# Reading the Interface Between a Minibinder and TsaE

TsaE is a bacterial protein that helps make threonylcarbamoyladenosine, a tRNA modification.

The target sequence: MDGNLCRVAEASGSPDPQSTDGTWILEDLEATRALGLALARRLPARSLLLLQGPLGAGKTSLVQGLAAGLGIEEPITSPTFALAQHYPKGTPPLVHLDLYRLELPSAADDLFLQEEEEATAMGALLVVEWPERLSLALPDAWRLELSHRQGVGAQAEGRLAQLCKPVVQAETGAGA

The starting binder, 63 residues long: MKVGRRDAREIRRLMHRARRESMRTGRSIEELAEEYFREGLRAGPVSPRLREYFLREVREAAQ

The predicted pose of the binder on its target:
């Protein structure tokens, strides 16, 4: 059964019914890390990735795989408490945000805008967990939804991942 | 209720200005922010989304 189909792009009159760029069944955390590794090759440099999913869906494991694909050797830990982690040694560098603890929308927007400036300055890929905290329209973002597959108790059956392309292409330094 | 980055940065900048002036003069952040919002309007209508976003930012700053 399908999980999230990137419903953010379901506006009436959508010109591209194929906004979904891929769907994966992830049997375990190793599969989740492997998807992250593959996305490191697929995502353009300096792109924005919004990472959605419930607590425990494997978002940090995905970022671990992504970081490995960028050549980052430091351990990747969840930035839930630090809010942001910078990995400047990656190729490209990585900035990793977790907005979960920012319950005031202005605080989430402020942190995102601040860290996006930093990521742009270092040419980094920007990955944001819990983007639901934001009140910003980000049509240039890639979106990855992680969801549970149907399961009961000991029969939990892993995760689904669905990647959606940006609604519009990111501007390549043109600015306004 | 979503706004673009440019609009959000403009609101953030005016709120920063209002906060600074409030600390200097003792005037309320709400009064200053409303004054600056009117000053910063371009010739043209302000979308309901942008006005709602602004009002939310003011409310949160008053806390």
């Amino acid at each position: 059964m399908d999980g999230n189909l990137c419903r953010v792009a379901e506006a009436s009159g959508s010109p591209d019914p194929q906004s979904t760029d891929g769907t994966w069944i992830l049997e375990d955390l190793e599969a989740t890390r492997a998807l992250g590794l593959a996305l490191a090759r697929r995502l353009p440099a300096r792109s924005l990735l919004l990472l959605q999913g419930p607590l425990g869906a494997g978002k940090t494991s995905l970022v671990q795989g992504l970081a490995a694909g960028l050549g980052i050797e430091e351990p990747i830990t969840s930035p839930t408490f630090a809010l942001a982690q910078h990995y400047p040694k990656g190729t490209p560098p990585l900035v990793h945000l977790d907005l979960y603890r920012l319950e005031l929308p202005s605080a989430a927007d402020d942190l995102f805008l601040q860290e996006e400036e930093e990521a742009t300055a270092m040419g980094a890929l920007l990955v944001v967990e819990w983007p639901e905290r934001l009140s910003l329209a980000l049509p240039d973002a890639w979106r990855l939804e992680l969801s549970h597959r149907q399961g009961v108790g000991a029969q939990a059956e892993g995760r689904l991942a669905q990647l959606c392309k940006p609604v519009v292409q990111a501007e390549t330094g043109a600015g306004a | 209720m979503k706004v673009g980055r440019r609009d959000a940065r403009e609101i953030r900048r005016l709120m920063h200005r209002a906060r600074r002036e409030s600390m200097r003069t003792g005037r309320s952040i709400e009064e200053l922010a409303e004054e600056y919002f009117r000053e910063g309007l371009r010739a043209g209508p302000v979308s309901p989304r942008l006005r709602e976003y602004f009002l939310r930012e003011v409310r949160e700053a008053a806390q």

The site on TsaE is a helical stretch from Pro105 to Glu116, rich in acidic side chains, beside loop residues including Leu104, Leu134 through Leu138, and Asp140. The binder meets it with its N-terminal loop and its first and third helices.

Every structure and outcome here is computed, not measured in an assay. Each step makes substitutions in the best design so far and is judged against it.

## The two helices and the acidic patch

Is binding preserved with arginine 5 to phenylalanine, arginine 12 to glutamate and glutamate 57 to serine? No, predicted binding is greatly reduced, and no reliable pose emerges. The binder's Arg5 normally lies against the target's Leu113 and Leu138 while forming salt bridges with Glu116 and Asp140. Phenylalanine cannot pair with acids, and Glu12 may be repelled by the target's Asp110.

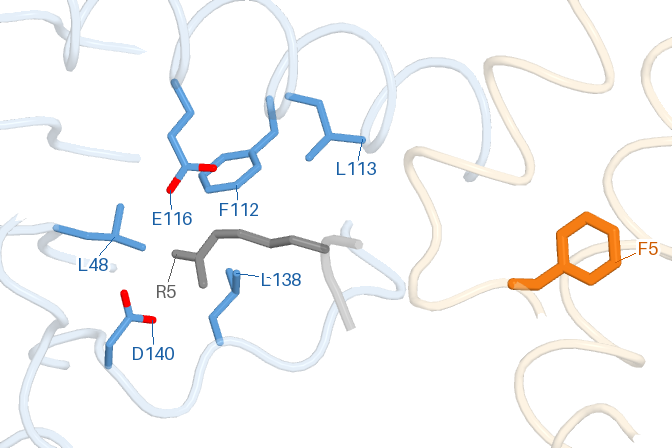
Arginine 5 to phenylalanine, overlaid on the earlier pose, with the old side chain gray, the new one orange and target residues, including Leu113, Glu116 and Asp140, blue. The close-ups each come from a single predicted structure, whose polar contacts are dashed; some don't hold up in repeat predictions, and the text doesn't count them.

Do arginine 5 to asparagine, arginine 12 to serine and glutamate 57 to tyrosine do anything to binding? Yes, they sharply weaken it in the prediction, leaving the pose uncertain. Two positive charges again disappear from an acidic interface, and asparagine probably lacks the reach to replace Arg5.

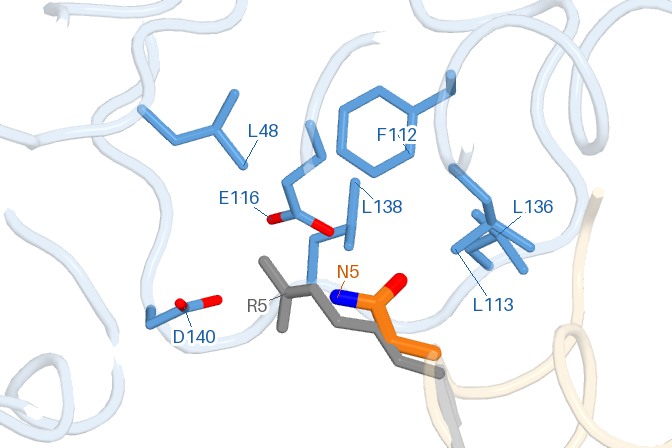
Arginine 5 to asparagine, overlaid on the earlier pose near the target's Glu116, Leu138 and Asp140.

What do arginine 6 to asparagine, arginine 12 to lysine and arginine 56 to tyrosine do to affinity? They are predicted to reduce it. Lys12 gains a salt bridge with the target's Asp110 and hydrogen bonds to Ser106, but the binder's Glu60 loses its own bonds to that serine. Tyr56 keeps touching the target's Pro105 while giving up arginine's links to Asp109 and Ser135. Position 6 makes no lasting contact either way.

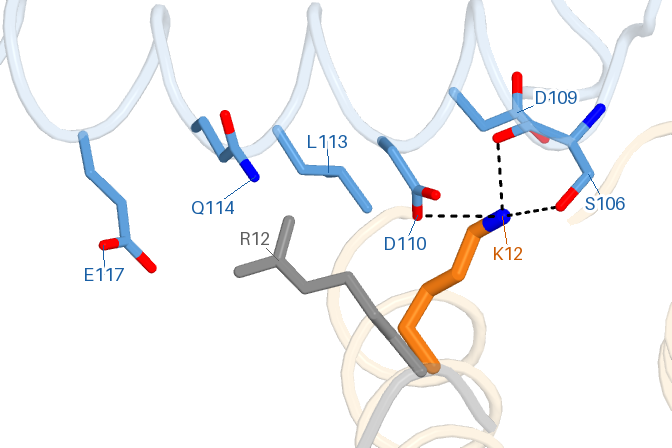
Arginine 12 to lysine beside the target's Ser106, Asp109 and Asp110.

Does binding survive valine 3 to methionine, arginine 9 to lysine and tyrosine 53 to histidine? It falls steeply in the prediction, with no dependable pose. Three contact sites change together: Val3 bonds to the backbone of the target's Ser135 and Ala137, Arg9 pairs with Glu116 and Glu117, and Tyr53 hydrogen-bonds to Asp109. Any of them could be responsible.

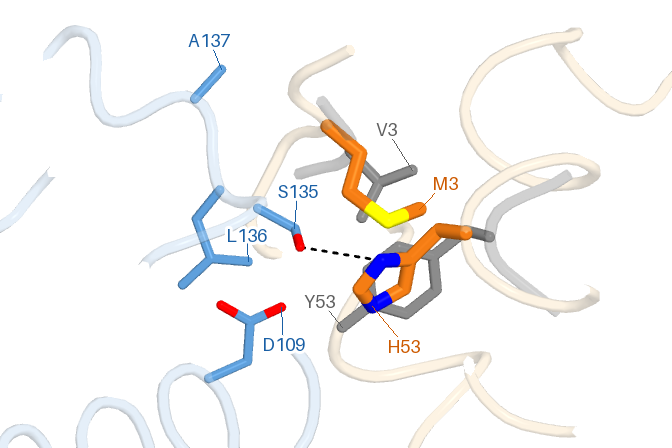
Valine 3 to methionine and tyrosine 53 to histidine, with the target's Asp109 and Ser135 through Ala137.

Do arginine 12 to methionine, glutamate 57 to valine and glutamate 60 to aspartate affect binding? Yes, they strengthen predicted binding, and this becomes the best design so far. Val57 still rests on the target's Ser106 but no longer holds a negative charge near Asp109, which plausibly relieves repulsion. Met12 touches Ser106 as well as Asp110. The shorter Asp60 keeps both hydrogen bonds to Ser106 and adds contact with Leu104.

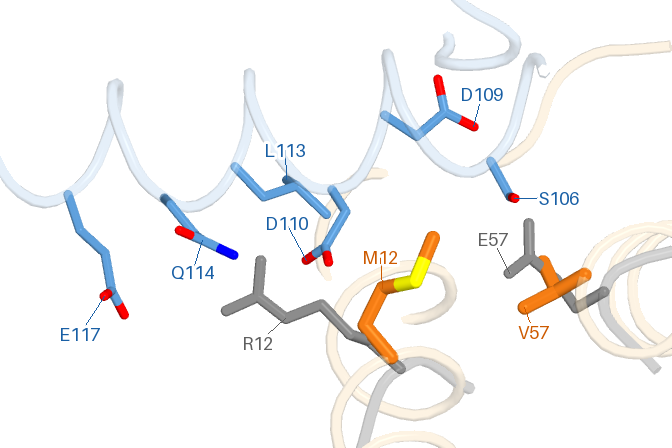
Arginine 12 to methionine and glutamate 57 to valine around the target's Ser106, Asp109 and Asp110.

How does affinity respond to methionine 1 to aspartate, histidine 16 to tyrosine and tyrosine 53 to arginine? The computed affinity drops a long way, and the pose is unresolved. His16 had hydrogen-bonded to the target's Asp110, while Tyr53 lay against Asp109 and Ser135. Arginine's charge might seem to suit Asp109, but it may be a poor replacement for that flat ring.

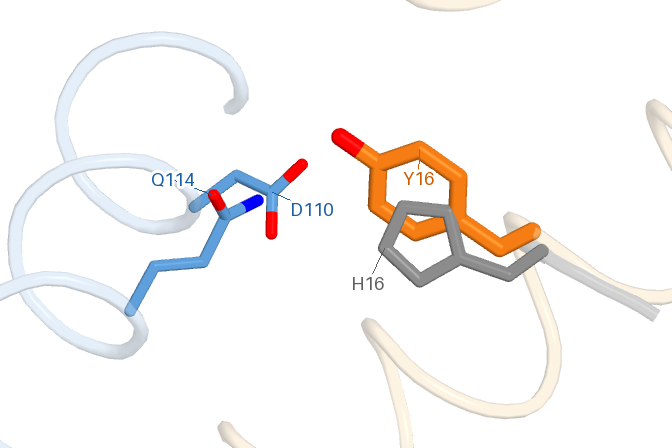
Histidine 16 to tyrosine, overlaid on the earlier pose near the target's Asp110 and Gln114.

Is binding preserved with arginine 5 to lysine, alanine 8 to glutamate and aspartate 60 to lysine? No, it is predicted to be much weaker, with no trustworthy pose. Lysine keeps the charge at position 5 but lacks arginine's broad tip for bridging two acids. Glu8 puts a charge where alanine grazed the target's Leu113 and Leu136, and Lys60 cannot accept hydrogen bonds as aspartate does.

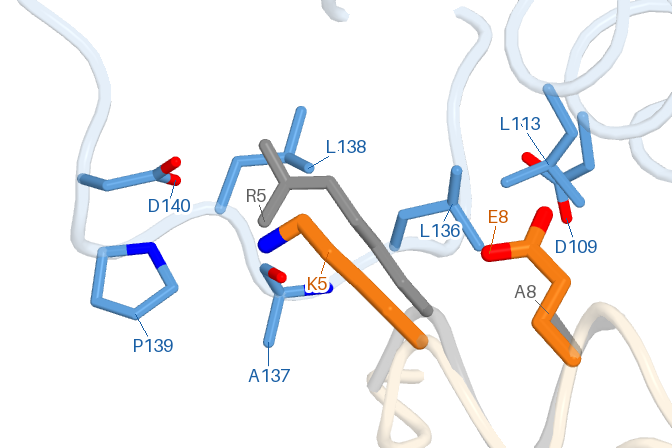
Arginine 5 to lysine and alanine 8 to glutamate, overlaid on the earlier pose near the target's Leu113, Leu136 and Asp140.

## Around the target's Ser106 and Ser135

Do proline 45 to leucine, valine 57 to phenylalanine and aspartate 60 to glutamate make a difference? Yes, modelled binding weakens greatly. Glu60 keeps one hydrogen bond to the target's Ser106 but loses the one to its backbone, and the binder's Met12 shifts from Ser106 to Leu113. Phe57 still touches the serine, though its bulk may disturb the fit. Position 45 has no stable contact.

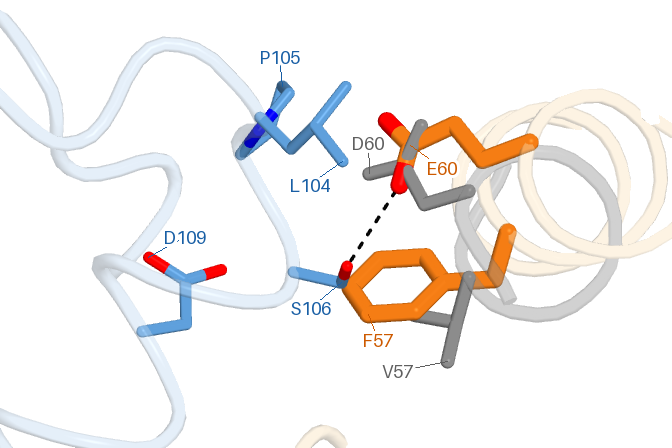
Aspartate 60 to glutamate and valine 57 to phenylalanine beside the target's Leu104, Pro105 and Ser106.

What do methionine 1 to isoleucine, valine 3 to isoleucine and tyrosine 53 to glutamate do to affinity? They reduce it heavily in the prediction. Glu53 hydrogen-bonds to the target's Ser135 but abandons Asp109, which may repel it. Ile3 retains only the backbone bond to Ala137, and the binder's Arg56 and Asp60 also lose contacts.

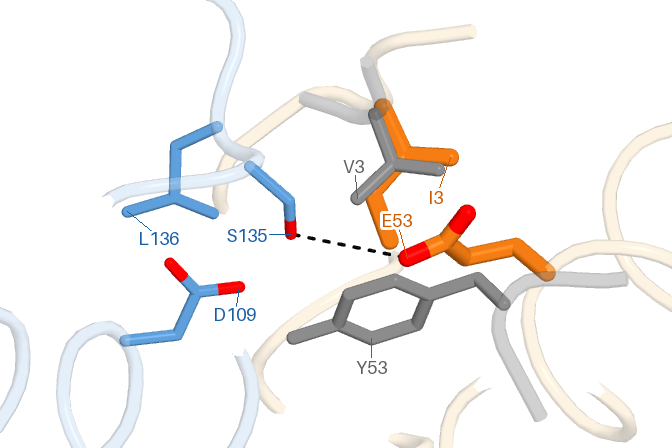
Valine 3 to isoleucine and tyrosine 53 to glutamate near the target's Asp109, Ser135 and Leu136.

Does binding hold with methionine 1 to asparagine, methionine 12 to arginine and valine 57 to methionine? No, predicted binding is far weaker. Arg12 trades the target's Ser106 for Leu113 and a salt bridge with Asp110, and Met57 adds contact with Pro105. The binder's Arg5 slips off Leu113 and Asn1 loses a faint touch on Ser135, but these shifts hardly explain so large a drop.

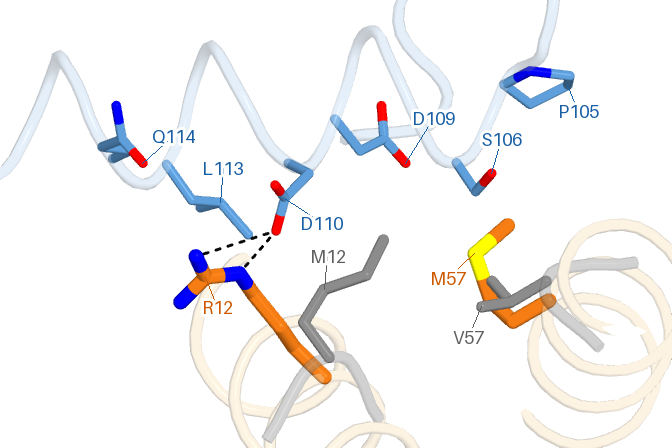
Methionine 12 to arginine and valine 57 to methionine, with the target's Pro105, Ser106, Asp110 and Leu113.

Do histidine 16 to lysine, serine 47 to threonine and arginine 56 to methionine change binding? Yes, they are predicted to strengthen it, and all three carry forward. Met56 gives up a hydrogen bond to the target's Ser135 and lies against both Pro105 and Ser106, a surface that may suit a flexible nonpolar chain. Lys16 loses histidine's bond to Asp110, and Thr47 makes no consistent contact.

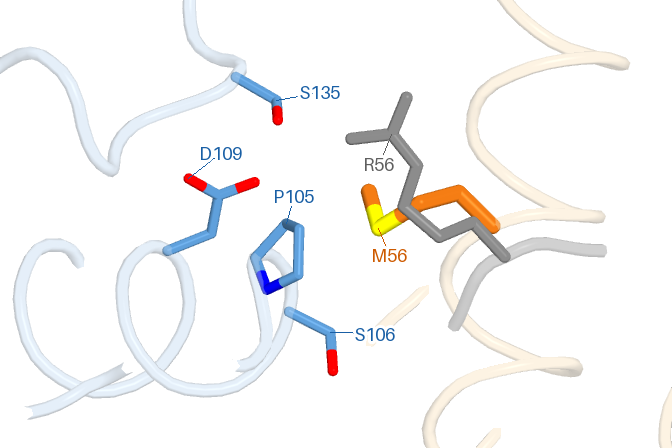
Arginine 56 to methionine among the target's Pro105, Ser106, Asp109 and Ser135.

## The N-terminal loop and the helices behind it

What happens to affinity with methionine 1 to tryptophan, valine 3 to isoleucine and glycine 4 to alanine? The prediction leaves it about the same, so they are not kept. Ile3 holds both backbone bonds and adds packing against the target's Ser135 and Leu136, while Trp1 only brushes Ser135. Isoleucine is thus tolerated here, which points toward Glu53 in the earlier variant that combined them.

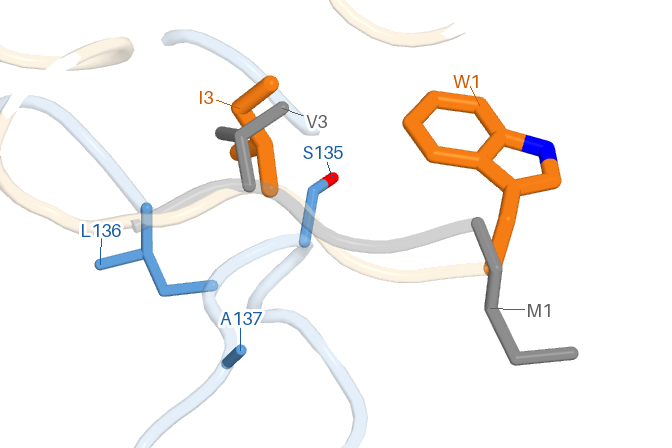
Valine 3 to isoleucine and methionine 1 to tryptophan along the target's Ser135, Leu136 and Ala137.

Is binding preserved with lysine 2 to histidine, valine 3 to arginine and glutamine 63 to leucine? No, it is greatly reduced in the prediction, and no convincing pose remains. The binder's Lys2 and Val3 had run along the target's Ser135 through Ala137, so changing both may unseat the backbone pairing. Gln63 only skimmed the target's Leu104.

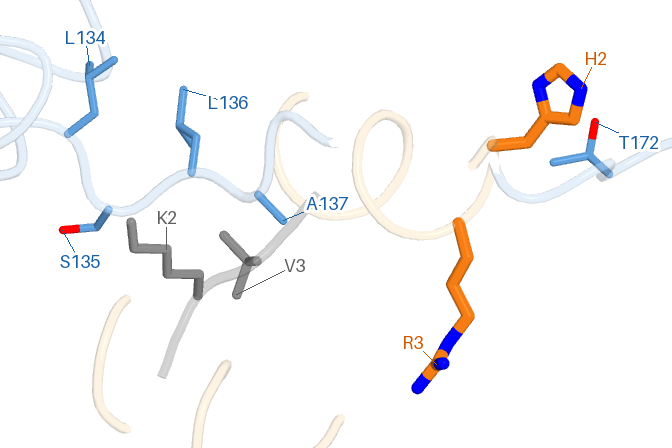
Lysine 2 to histidine and valine 3 to arginine, overlaid on the earlier pose beside the target's Leu134 through Ala137.

Do methionine 12 to leucine, proline 45 to leucine and leucine 55 to alanine do anything to binding? Yes, computed binding strengthens, giving a new best design so far. Leu12 leaves the target's Ser106 but stays against Asp109 and Asp110, and the binder's Lys16 now forms a salt bridge with Asp110. Positions 45 and 55 have no regular target contact, so any contribution is probably indirect.

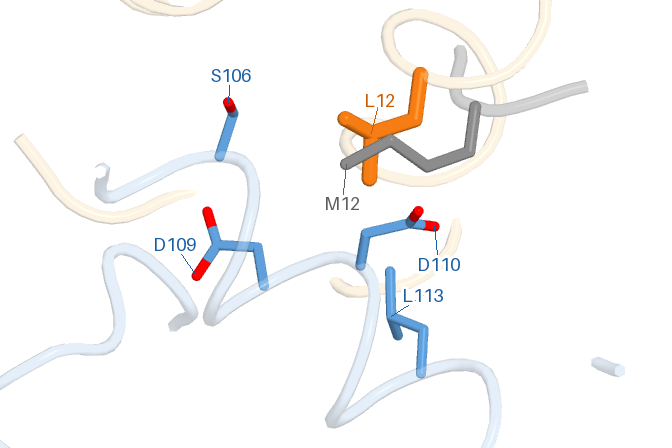
Methionine 12 to leucine near the target's Ser106, Asp109, Asp110 and Leu113.

What do lysine 2 to serine, arginine 5 to lysine and tyrosine 53 to glutamate do to affinity? They cut predicted affinity sharply and leave no credible pose. Serine is probably too short to lie along the target's loop as Lys2 does, and both other substitutions have already appeared in much weaker variants.

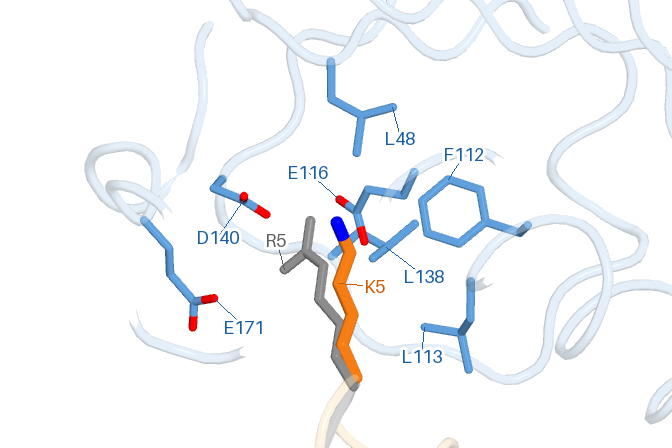
Arginine 5 to lysine, overlaid on the earlier pose near the target's Leu113, Glu116 and Asp140.

Does binding withstand lysine 2 to tryptophan, arginine 9 to phenylalanine and aspartate 60 to phenylalanine? No, it is predicted to fall markedly. Trp2 loses the hydrogen bond to the backbone of the target's Leu134 and touches only Ala137. Phe9 loses the Glu116 salt bridge, and Phe60 rests on Leu104 and Pro105 without bonding to Ser106. Aromatic packing seems a poor trade for these polar links.

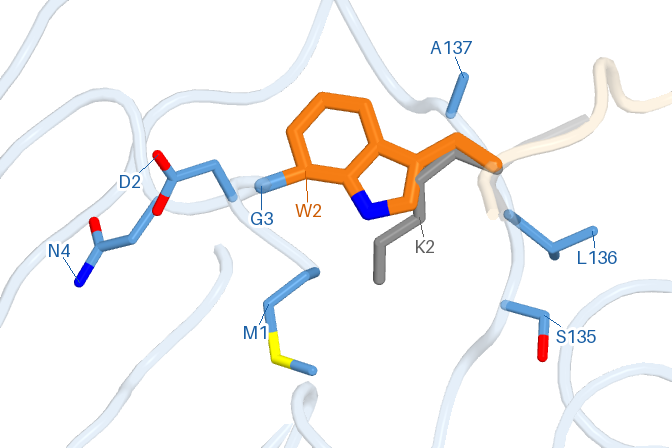
Lysine 2 to tryptophan beside the target's Ser135 through Ala137 and its N-terminal residues.

Do valine 3 to isoleucine, arginine 5 to methionine and arginine 6 to isoleucine affect binding? Yes, they weaken it severely in the prediction, and the pose is undetermined. Ile3 was tolerated before and Arg6 has no steady partner, so suspicion falls on Met5, which cannot form salt bridges with the target's Glu116 and Asp140.

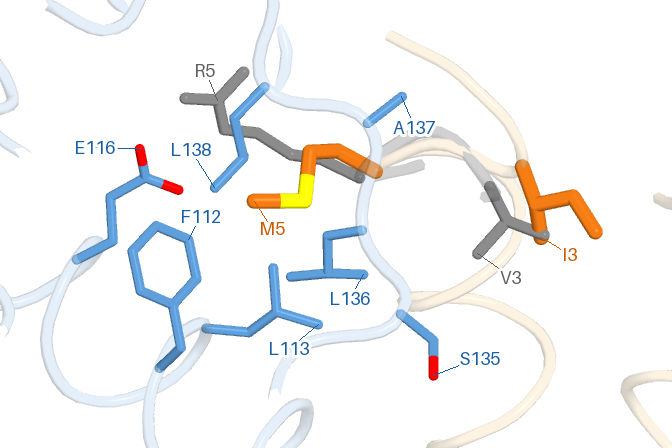
Arginine 5 to methionine and valine 3 to isoleucine, overlaid on the earlier pose near the target's Leu113, Glu116 and Ala137.

## What TsaE wants from a binder

The best design overall carries Leu12, Lys16, Leu45, Thr47, Ala55, Met56, Val57 and Asp60. It is predicted to bind far better than the starting design, with a confidently modelled interface.

Its sequence: MKVGRRDAREILRLMKRARRESMRTGRSIEELAEEYFREGLRAGLVTPRLREYFAMVVRDAAQ

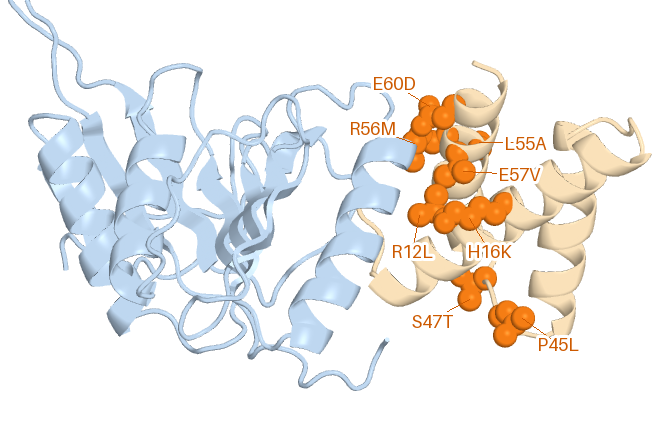
The final complex, with the target pale blue, the binder pale orange and side chains that differ from the start as orange spheres.

Because substitutions came in groups, each position's role is an inference. The predictions favor Lys2 and a branched nonpolar residue at position 3 along the target's Leu134 to Ala137 loop. They favor arginine at 5 and 9, covering the target's Leu113 and pairing with Glu116, with Arg5 also reaching Asp140. Tyr53 suits the target's Asp109, and Lys16 suits Asp110. Around the target's Pro105 through Asp110, they favor moderate nonpolar side chains at binder positions 12, 56 and 57, with a short aspartate at 60 bonding to Ser106.

The predictions argue against replacing Arg5, even with lysine, or Tyr53, since every variant that did so fared far worse. They also discourage acids beside the target's Asp109 and Asp110, and aromatic rings at binder positions 2, 9, 56, 57 and 60.